The target is the CheW protein from Hyphomicrobiales.

Target sequence: MSTELALKSDSASQTTQFVSVHIDKQLFGLPIDSVHEVFVPDSITPVPLAPPEAEGVLNLRGRIVTVVNMRRLLNLPRNEKAGGMAVGVEFKGETYGLLIDEVGEVLTLENANRLPNPSNLDPRWAQISNGVYRLPGVLMVILDVERALSRLTVVA

Starting minibinder: MSERARIYRILLRMLQLYLRRGRAEGIRAFRREVRAVVGEGNQELIDRVVAFFKRFVDKFEREMRQ

Here is the predicted structure of the unmutated complex.
């Protein structure tokens, strides 16, 4: 029950890595397998036909990326601070940049500690989340990219 | 599904083609795809949408130079 069991318990299925981000005052985690990259969006071109939640499009090293304003998607106040970041994800074969306030750490968390959304979770978070982690002094809401981007007005 | 949503997705594909093969090829492909969505009998709408795409490409080019 010793070394062999310890080696088997080292499998990726027991933990999940998350990229933590802040949107307004709420900490979110995106599973790292959903994240293609993290970048500073600049040179965004507004698109009249884009979803109202989108800032526009940009060229990310030869790839067209739609930049989604997560505060707008979540009906949050505008960000008054400069220096927003974007997290590159894929949804329905298209690449999106999720504009968020700050990128935090990469966290390795045990799957067994994942909890369902609490009943008093803000409905805005609940609509885009499939679980939470209770971390020291803070709740991390797991951001479900598919649920979030399905809320875009023109995604049909 | 709305025509607006379909044209937006066509715009994204054609911007990718523009990056790879240039302005003229991107515009030709865009017109062809817009015609397929809105129908050959609505030439005025097709021309207006293509004109918007041309202006958008100009704006996009300016942003890329920054």
């Amino acid at each position: 029950m010793s070394t062999e069991l310890a080696l088997k318990s080292d499998s990726a299925s027991q933990t999940t890595q998350f990229v933590s981000v802040h949107i307004d005052k709420q900490l979110f985690g995106l599973p790292i397998d959903s994240v293609h990259e993290v970048f500073v969006p600049d040179s965004i071109t507004p698109v009249p036909l884009a979803p109202p939640e989108a800032e526009g499009v940009l060229n990310l090293r030869g790839r067209i990326v739609t930049v989604v304003n997560m505060r707008r998607l979540l009906n949050l106040p505008r960000n008054e601070k400069a220096g927003g970041m974007a997290v590159g994800v894929e949804f329905k074969g298209e690449t999106y940049g999720l504009l968020i306030d700050e990128v935090g750490e990469v966290l390795t968390l045990e799957n067994a500690n994942r909890l369902p959304n609490p009943s008093n979770l803000d409905p805005r978070w609940a609509q885009i989340s499939n679980g939470v982690y209770r971390l020291p002094g803070v709740l991390m809401v797991i951001l479900d990219v598919e649920r979030a981007l399905s809320r875009l007005t023109v995604v049909a | 599904m709305s025509e607006r949503a379909r044209i937006y997705r066509i715009l994204l594909r054609m911007l990718q083609l523009y990056l790879r093969r240039g302005r003229a090829e991107g515009i030709r492909a865009f017109r062809r795809e817009v015609r397929a969505v809105v129908g050959e009998g609505n030439q005025e709408l097709i021309d207006r949408v293509v004109a918007f795409f041309k202006r958008f490409v100009d704006k996009f080019e300016r942003e890329m130079r920054q």

All structures and binding changes described here were predicted by computation, and none was confirmed by measurement.

## Step 1: L12V and F56M

In the predictions, L12V and F56M together seemed to help greatly. In binder helix 1, Leu12 had only grazed the target, whereas the smaller Val12 rested against target Ile64. In helix 3, the flexible Met56 kept Phe56's contacts with target Thr45 and Val47 but gave up Val57. The binder's N-terminal end also gained contacts with target Val155 and Ala156. Neither mutation could be credited alone, and both were carried forward into the reference, the best design so far.

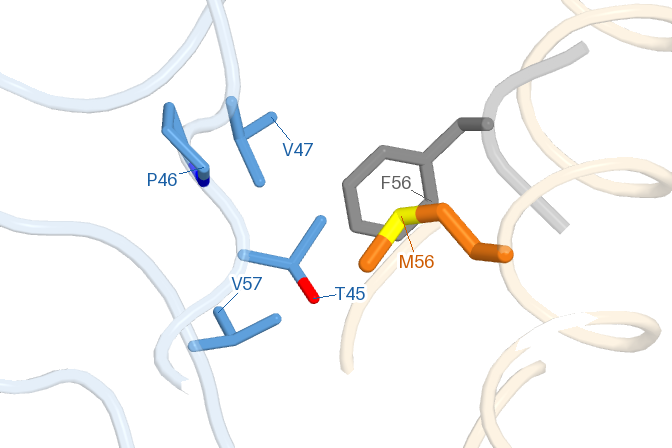
F56M beside target Thr45, Pro46, Val47 and Val57, with the old side chain in gray, the new one in orange and target residues in blue. In every panel, a dashed line is a polar contact in that particular model; the text counts only contacts that most of the models share.

## Step 2: Y8L and V12M

For Y8L with V12M, predicted binding was sharply down. Binder Tyr8 had spread over target Val47, Leu49, Ala50, Pro51 and Val57 and hydrogen-bonded to Thr66; leucine reached only Ala50 and Pro51. Binder Met12 extended beyond target Ile64 to Val65, Thr66, Glu94 and Tyr96. Lost coverage at position 8 or crowding at position 12 could have been responsible, and both mutations were dropped.

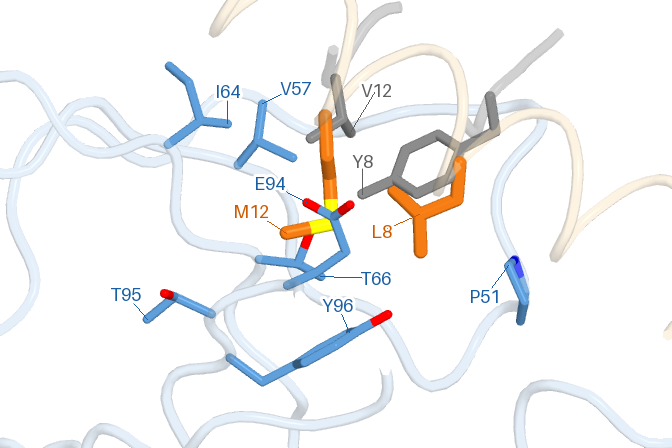
Y8L and V12M among target residues including Pro51, Ile64, Thr66 and Glu94.

## Step 3: Q16E and F52A

Following Q16E and F52A, the modelled complex showed severely impaired binding. Binder Gln16 had hydrogen-bonded to the backbone of target Gly62 and Ile64. Glutamate, which lacks the amide's hydrogen-bond donor, kept only the bond to Ile64. Meanwhile, F52A removed a ring that had covered target Val47 and Pro48. Either loss might explain the result, and the reference stood.

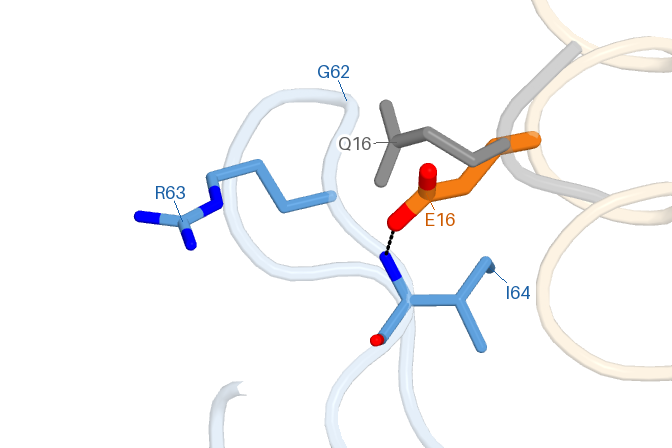
Q16E next to target Gly62, Arg63 and Ile64.

## Step 4: V49H

The binder bearing V49H was predicted to hold the target better than the reference. Val49, in binder helix 3, had made no lasting target contact, and histidine only brushed target Leu49. Elsewhere, binder Arg4 gained a hydrogen bond to that leucine's backbone. The benefit may have been indirect, since the histidine's own contact explained little. V49H joined the reference.

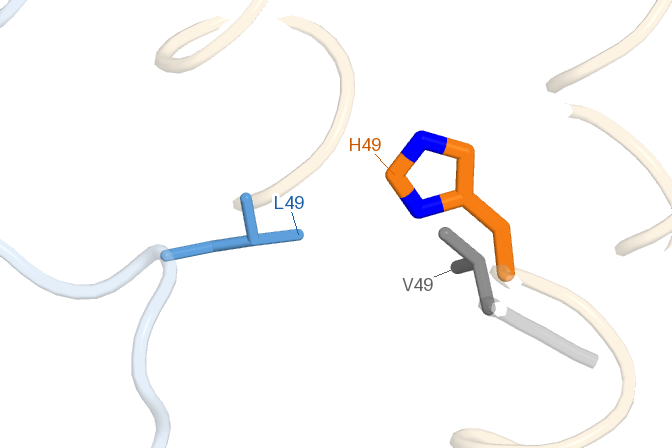
V49H near target Leu49.

## Step 5: R13A

R13A appeared to hurt computed binding. Arg13, in binder helix 1, had formed a salt bridge with Glu94 on a target strand, and alanine had neither the reach nor the charge to replace it. No other contact changed, suggesting that a positive charge near this glutamate was useful. The reference kept its arginine.

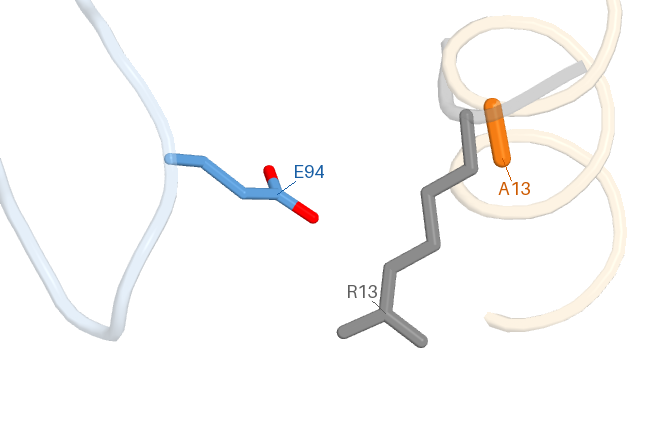
R13A and target Glu94.

## Step 6: R4W

The prediction for R4W was a large drop in binding. Binder Arg4 had hydrogen-bonded to the backbone of target Pro48 and Leu49 while lying against Leu49 and Val155. Tryptophan retained only the packing against Leu49. Binder Ile7 and Tyr8 both lost touch with that leucine, and Tyr8 also left target Pro51, so the bulky ring may have disturbed how helix 1 met this loop. The mutation was discarded.

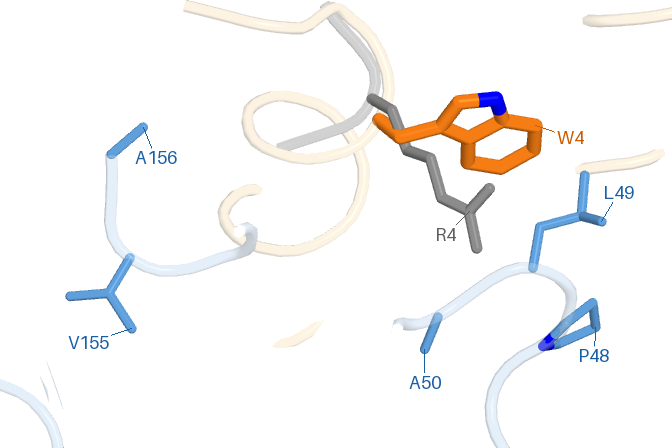
R4W with target Pro48, Leu49, Ala50, Val155 and Ala156.

## Step 7: R13K and K59E

After R13K and K59E, the complex showed much weaker predicted binding. Although still positive, the shorter binder Lys13 did not maintain the salt bridge to target Glu94. In binder helix 3, Lys59 had both leaned on target Thr45 and hydrogen-bonded to it, whereas glutamate hardly reached it. Two polar interactions vanished together, so their costs could not be separated. Neither mutation was kept.

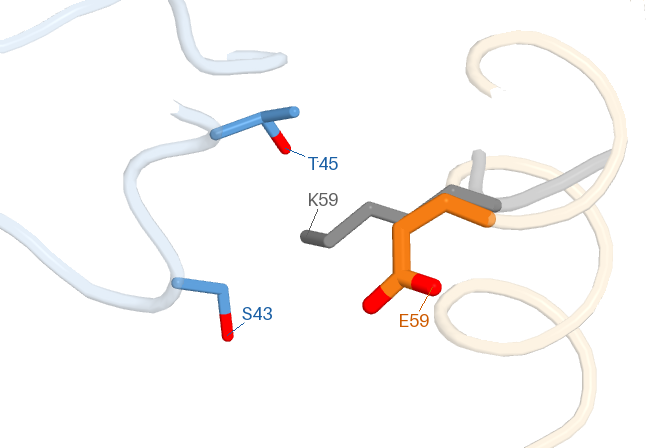
K59E beside target Ser43 and Thr45.

## Step 8: K59W

With K59W, the binder was expected to grip the target far less well than the reference. Tryptophan lay against target Ser43 and Thr45 but lacked lysine's hydrogen bond to Thr45. Binder Glu63 gained a bond to target Ser43, while binder Leu19 lost contact with target Asn59. This hydroxyl-bearing stretch of loop probably suited a slender, flexible donor better than a large ring, and lysine stayed.

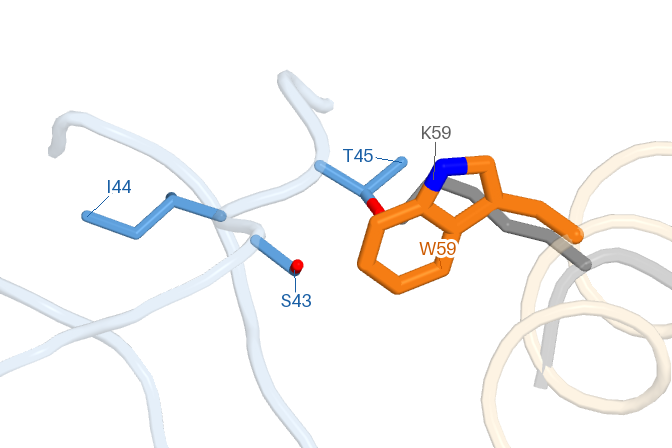
K59W alongside target Ser43, Ile44 and Thr45.

## Step 9: L19G

L19G seemed to do serious harm to modelled binding. Binder Leu19 had nestled against target Asn59, Gly62 and Ile64, and glycine left that patch uncovered. The salt bridge from binder Arg13 to target Glu94 disappeared too. Because glycine also tends to destabilize helices, the cost may have combined lost packing with a looser helix 1. The reference was unchanged.

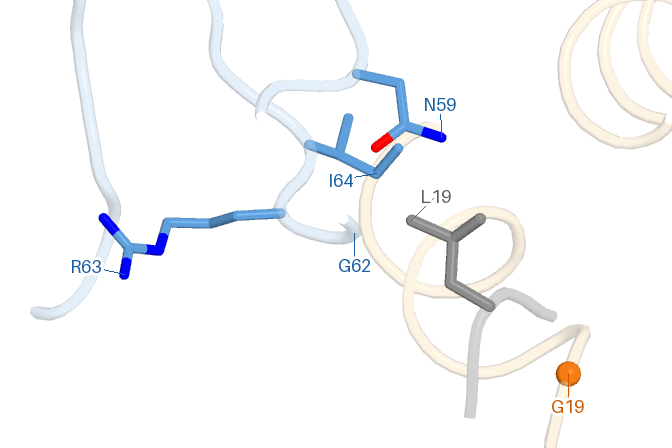
L19G facing target Asn59, Gly62, Arg63 and Ile64.

## Step 10: Q16R

For Q16R, the computed verdict was much weaker binding. Arginine formed a salt bridge with target Glu94, but abandoned glutamine's packing against target Ile64 and its backbone hydrogen bonds to Gly62 and Ile64. This single mutation supported what step 3 had left uncertain: a neutral amide matched to the target backbone seemed to matter here, and a new charge pair was no substitute. Binder Gln16 was retained.

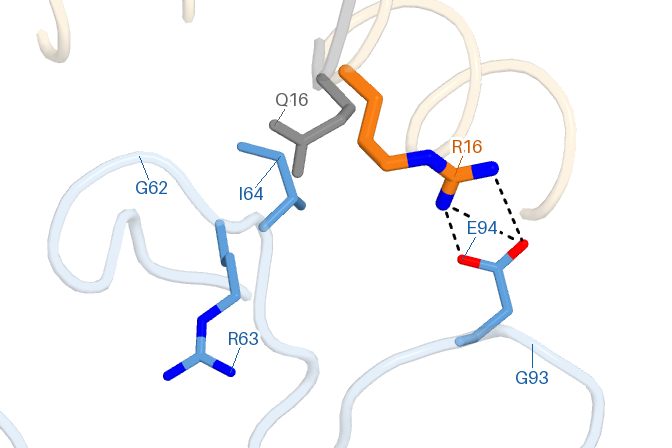
Q16R with target Gly62, Arg63, Ile64, Gly93 and Glu94.

## Step 11: L11Y

Following L11Y, the complex showed improved binding in the prediction. Binder Leu11 had touched only target Val47, while tyrosine also reached Pro48. Aromatic rings often stack well against proline, which may explain the gain. In helix 3, binder Lys59 and Glu63 added hydrogen bonds to target Ser43, and binder Phe60 met target Val57. The improvement came despite lost bonds from binder Arg4 to target Pro48 and from binder Tyr8 to target Thr66. L11Y was carried forward.

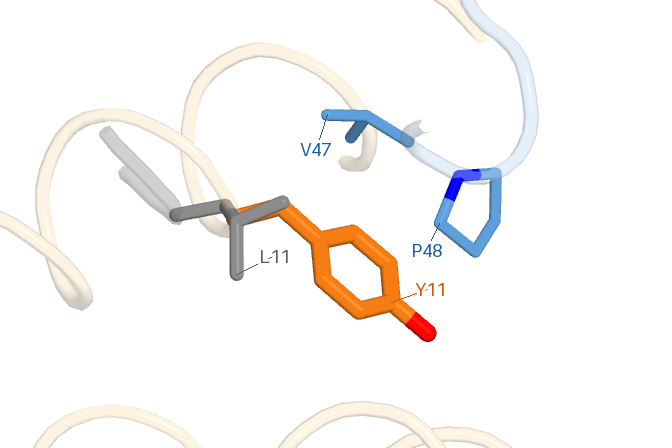
L11Y beside target Val47 and Pro48.

## Step 12: V12I

The binder carrying V12I was predicted to bind about as well as the reference. By now binder Val12 only skimmed target Val57, Ile64, Thr66 and Glu94. Isoleucine, one carbon larger and similarly branched, reached target Val47. Binder Leu19 picked up target Arg63, but binder Phe60 lost target Val57. These small exchanges apparently cancelled out, and valine remained.

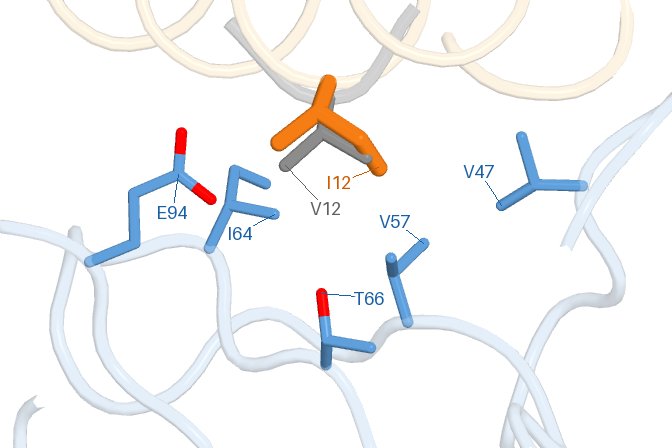
V12I amid target Val47, Val57, Ile64, Thr66 and Glu94.

## Step 13: Y8L and E63N

Together, Y8L and E63N appeared to weaken predicted binding. Binder Leu8 kept target Val47, Ala50 and Pro51 and added Thr66, but lost Leu49 and Val154. Binder Asn63 failed to hold glutamate's hydrogen bond to target Ser43, and binder Lys59 lost its bond to that serine's backbone. With both helices affected, neither mutation could be blamed alone, and both were set aside.

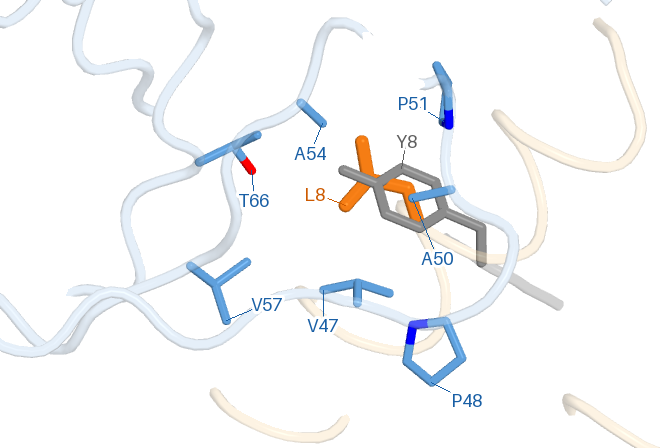
Y8L near target residues including Val47, Ala50, Pro51 and Thr66.

## Step 14: Y11W

The computed call for Y11W was a steep fall in binding. Tryptophan contacted target Val47 and Pro48, just as tyrosine had. Binder Phe60 lost target Val57, but that had also happened without evident cost in step 12, so the contacts did not explain the decline. The larger ring may have fitted less comfortably. The reference kept Tyr11.

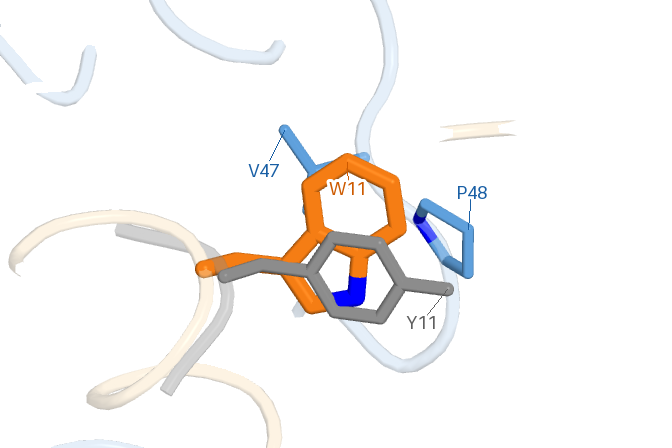
Y11W next to target Val47 and Pro48.

## Step 15: A5F

After A5F, the modelled complex showed greatly reduced binding. Binder Ala5 had sat against Val154 in a target helix, whereas phenylalanine met target Pro51, Leu152 and Thr153. Binder Tyr8 lost target Leu49, and binder Met56 lost target Val47. The ring touched more residues but probably kept the binder from seating closely, and the mutation was rejected.

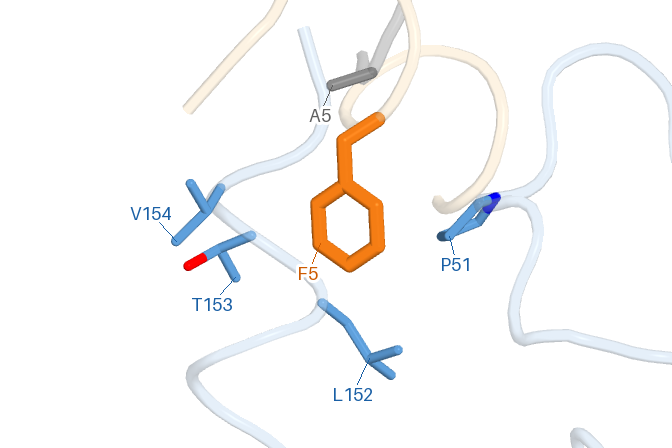
A5F with target Pro51, Leu152, Thr153 and Val154.

## Step 16: Y8N

The binder bearing Y8N was expected to hold the target about as well as the reference. Asparagine gave up target Val47, Pro51 and Val154, but stayed against Leu49 and Ala50 and added a hydrogen bond to the backbone of Pro48. That bond may have offset the lost packing. Unlike leucine in steps 2 and 13, asparagine also preserved the Leu49 contact. The ring thus seemed replaceable, although the reference retained Tyr8.

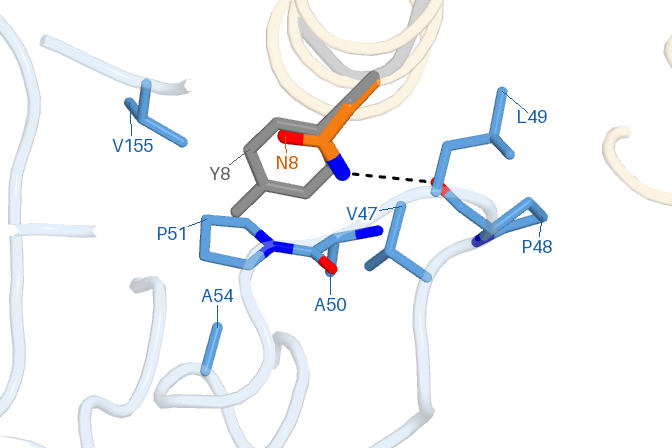
Y8N beside target residues including Val47, Pro48, Leu49, Ala50 and Pro51.

## Step 17: R4I

By computation, R4I seemed to hurt binding badly. In this reference, binder Arg4 simply lay against target Leu49, and isoleucine did the same. The losses fell on its neighbours, as with R4W: binder Ile7 and Tyr8 parted from target Leu49, and Tyr8 from target Pro51. Arginine may have helped to position them, and it was kept.

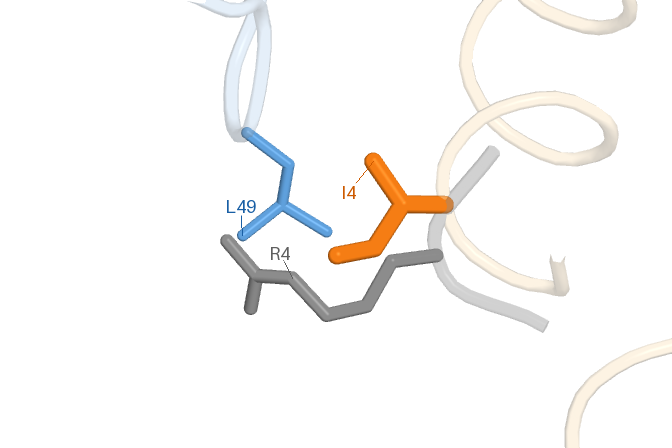
R4I at target Leu49.

## Step 18: R4L

For R4L, predicted binding was far lower, and the reference stood. Leucine preserved the contact with target Leu49, yet binder Tyr8 again lost target Leu49 and Pro51, and binder Met56 lost target Val47. Three differently shaped hydrophobic replacements had now disrupted the same Tyr8 contacts, suggesting that arginine's long, flexible, polar-tipped side chain supported the surrounding fit.

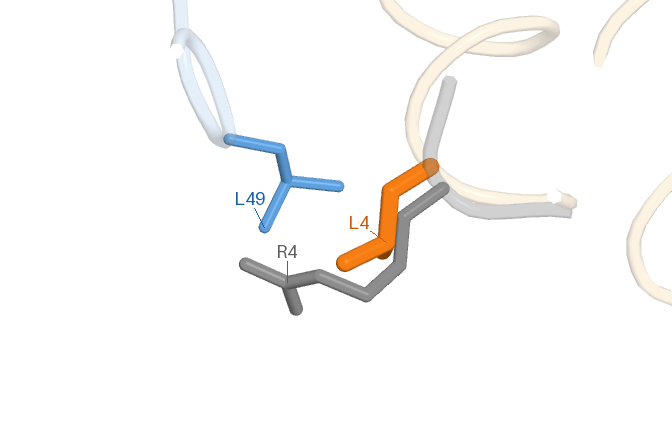
R4L beside target Leu49.

## The final design and what the predictions favored

The best design overall was the reference set in step 11. It carried L11Y, L12V, V49H and F56M, had a confidently modelled interface, and was predicted to bind far better than the start.

Final sequence: MSERARIYRIYVRMLQLYLRRGRAEGIRAFRREVRAVVGEGNQELIDRHVAFFKRMVDKFEREMRQ

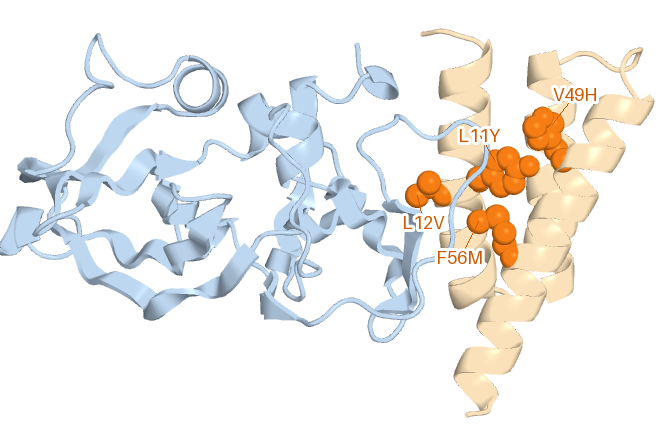
The whole final complex, with the target in pale blue, the binder in pale orange and side chains that differ from the start as orange spheres.

Along the target loop from Val47 to Pro51, the predictions favored close, well-sized packing: arginine at binder position 4, tyrosine or asparagine at 8, and tyrosine over leucine or tryptophan at 11, with binder Ile7, Phe52 and Met56 adding contacts. Every variant that separated binder position 8 from target Leu49 fared worse. A small alanine suited binder position 5, and histidine helped at 49 for unclear reasons.

Around target Ile64, they favored a neutral amide at binder position 16 for backbone hydrogen bonds and leucine at 19, alongside the hydrophobic binder Leu15 and Phe60. Valine and isoleucine served about equally at 12. For polar partners, they favored binder Arg13 near target Glu94, although binder Arg9 held that salt bridge in the final model, and binder Lys59, accompanied by Glu63, facing target Ser43 and Thr45.

The predictions argued against hydrophobic replacements at binder position 4, oversized rings at 5, 11 and 59, a charge at 16, and stripping the side chains from 13 or 19.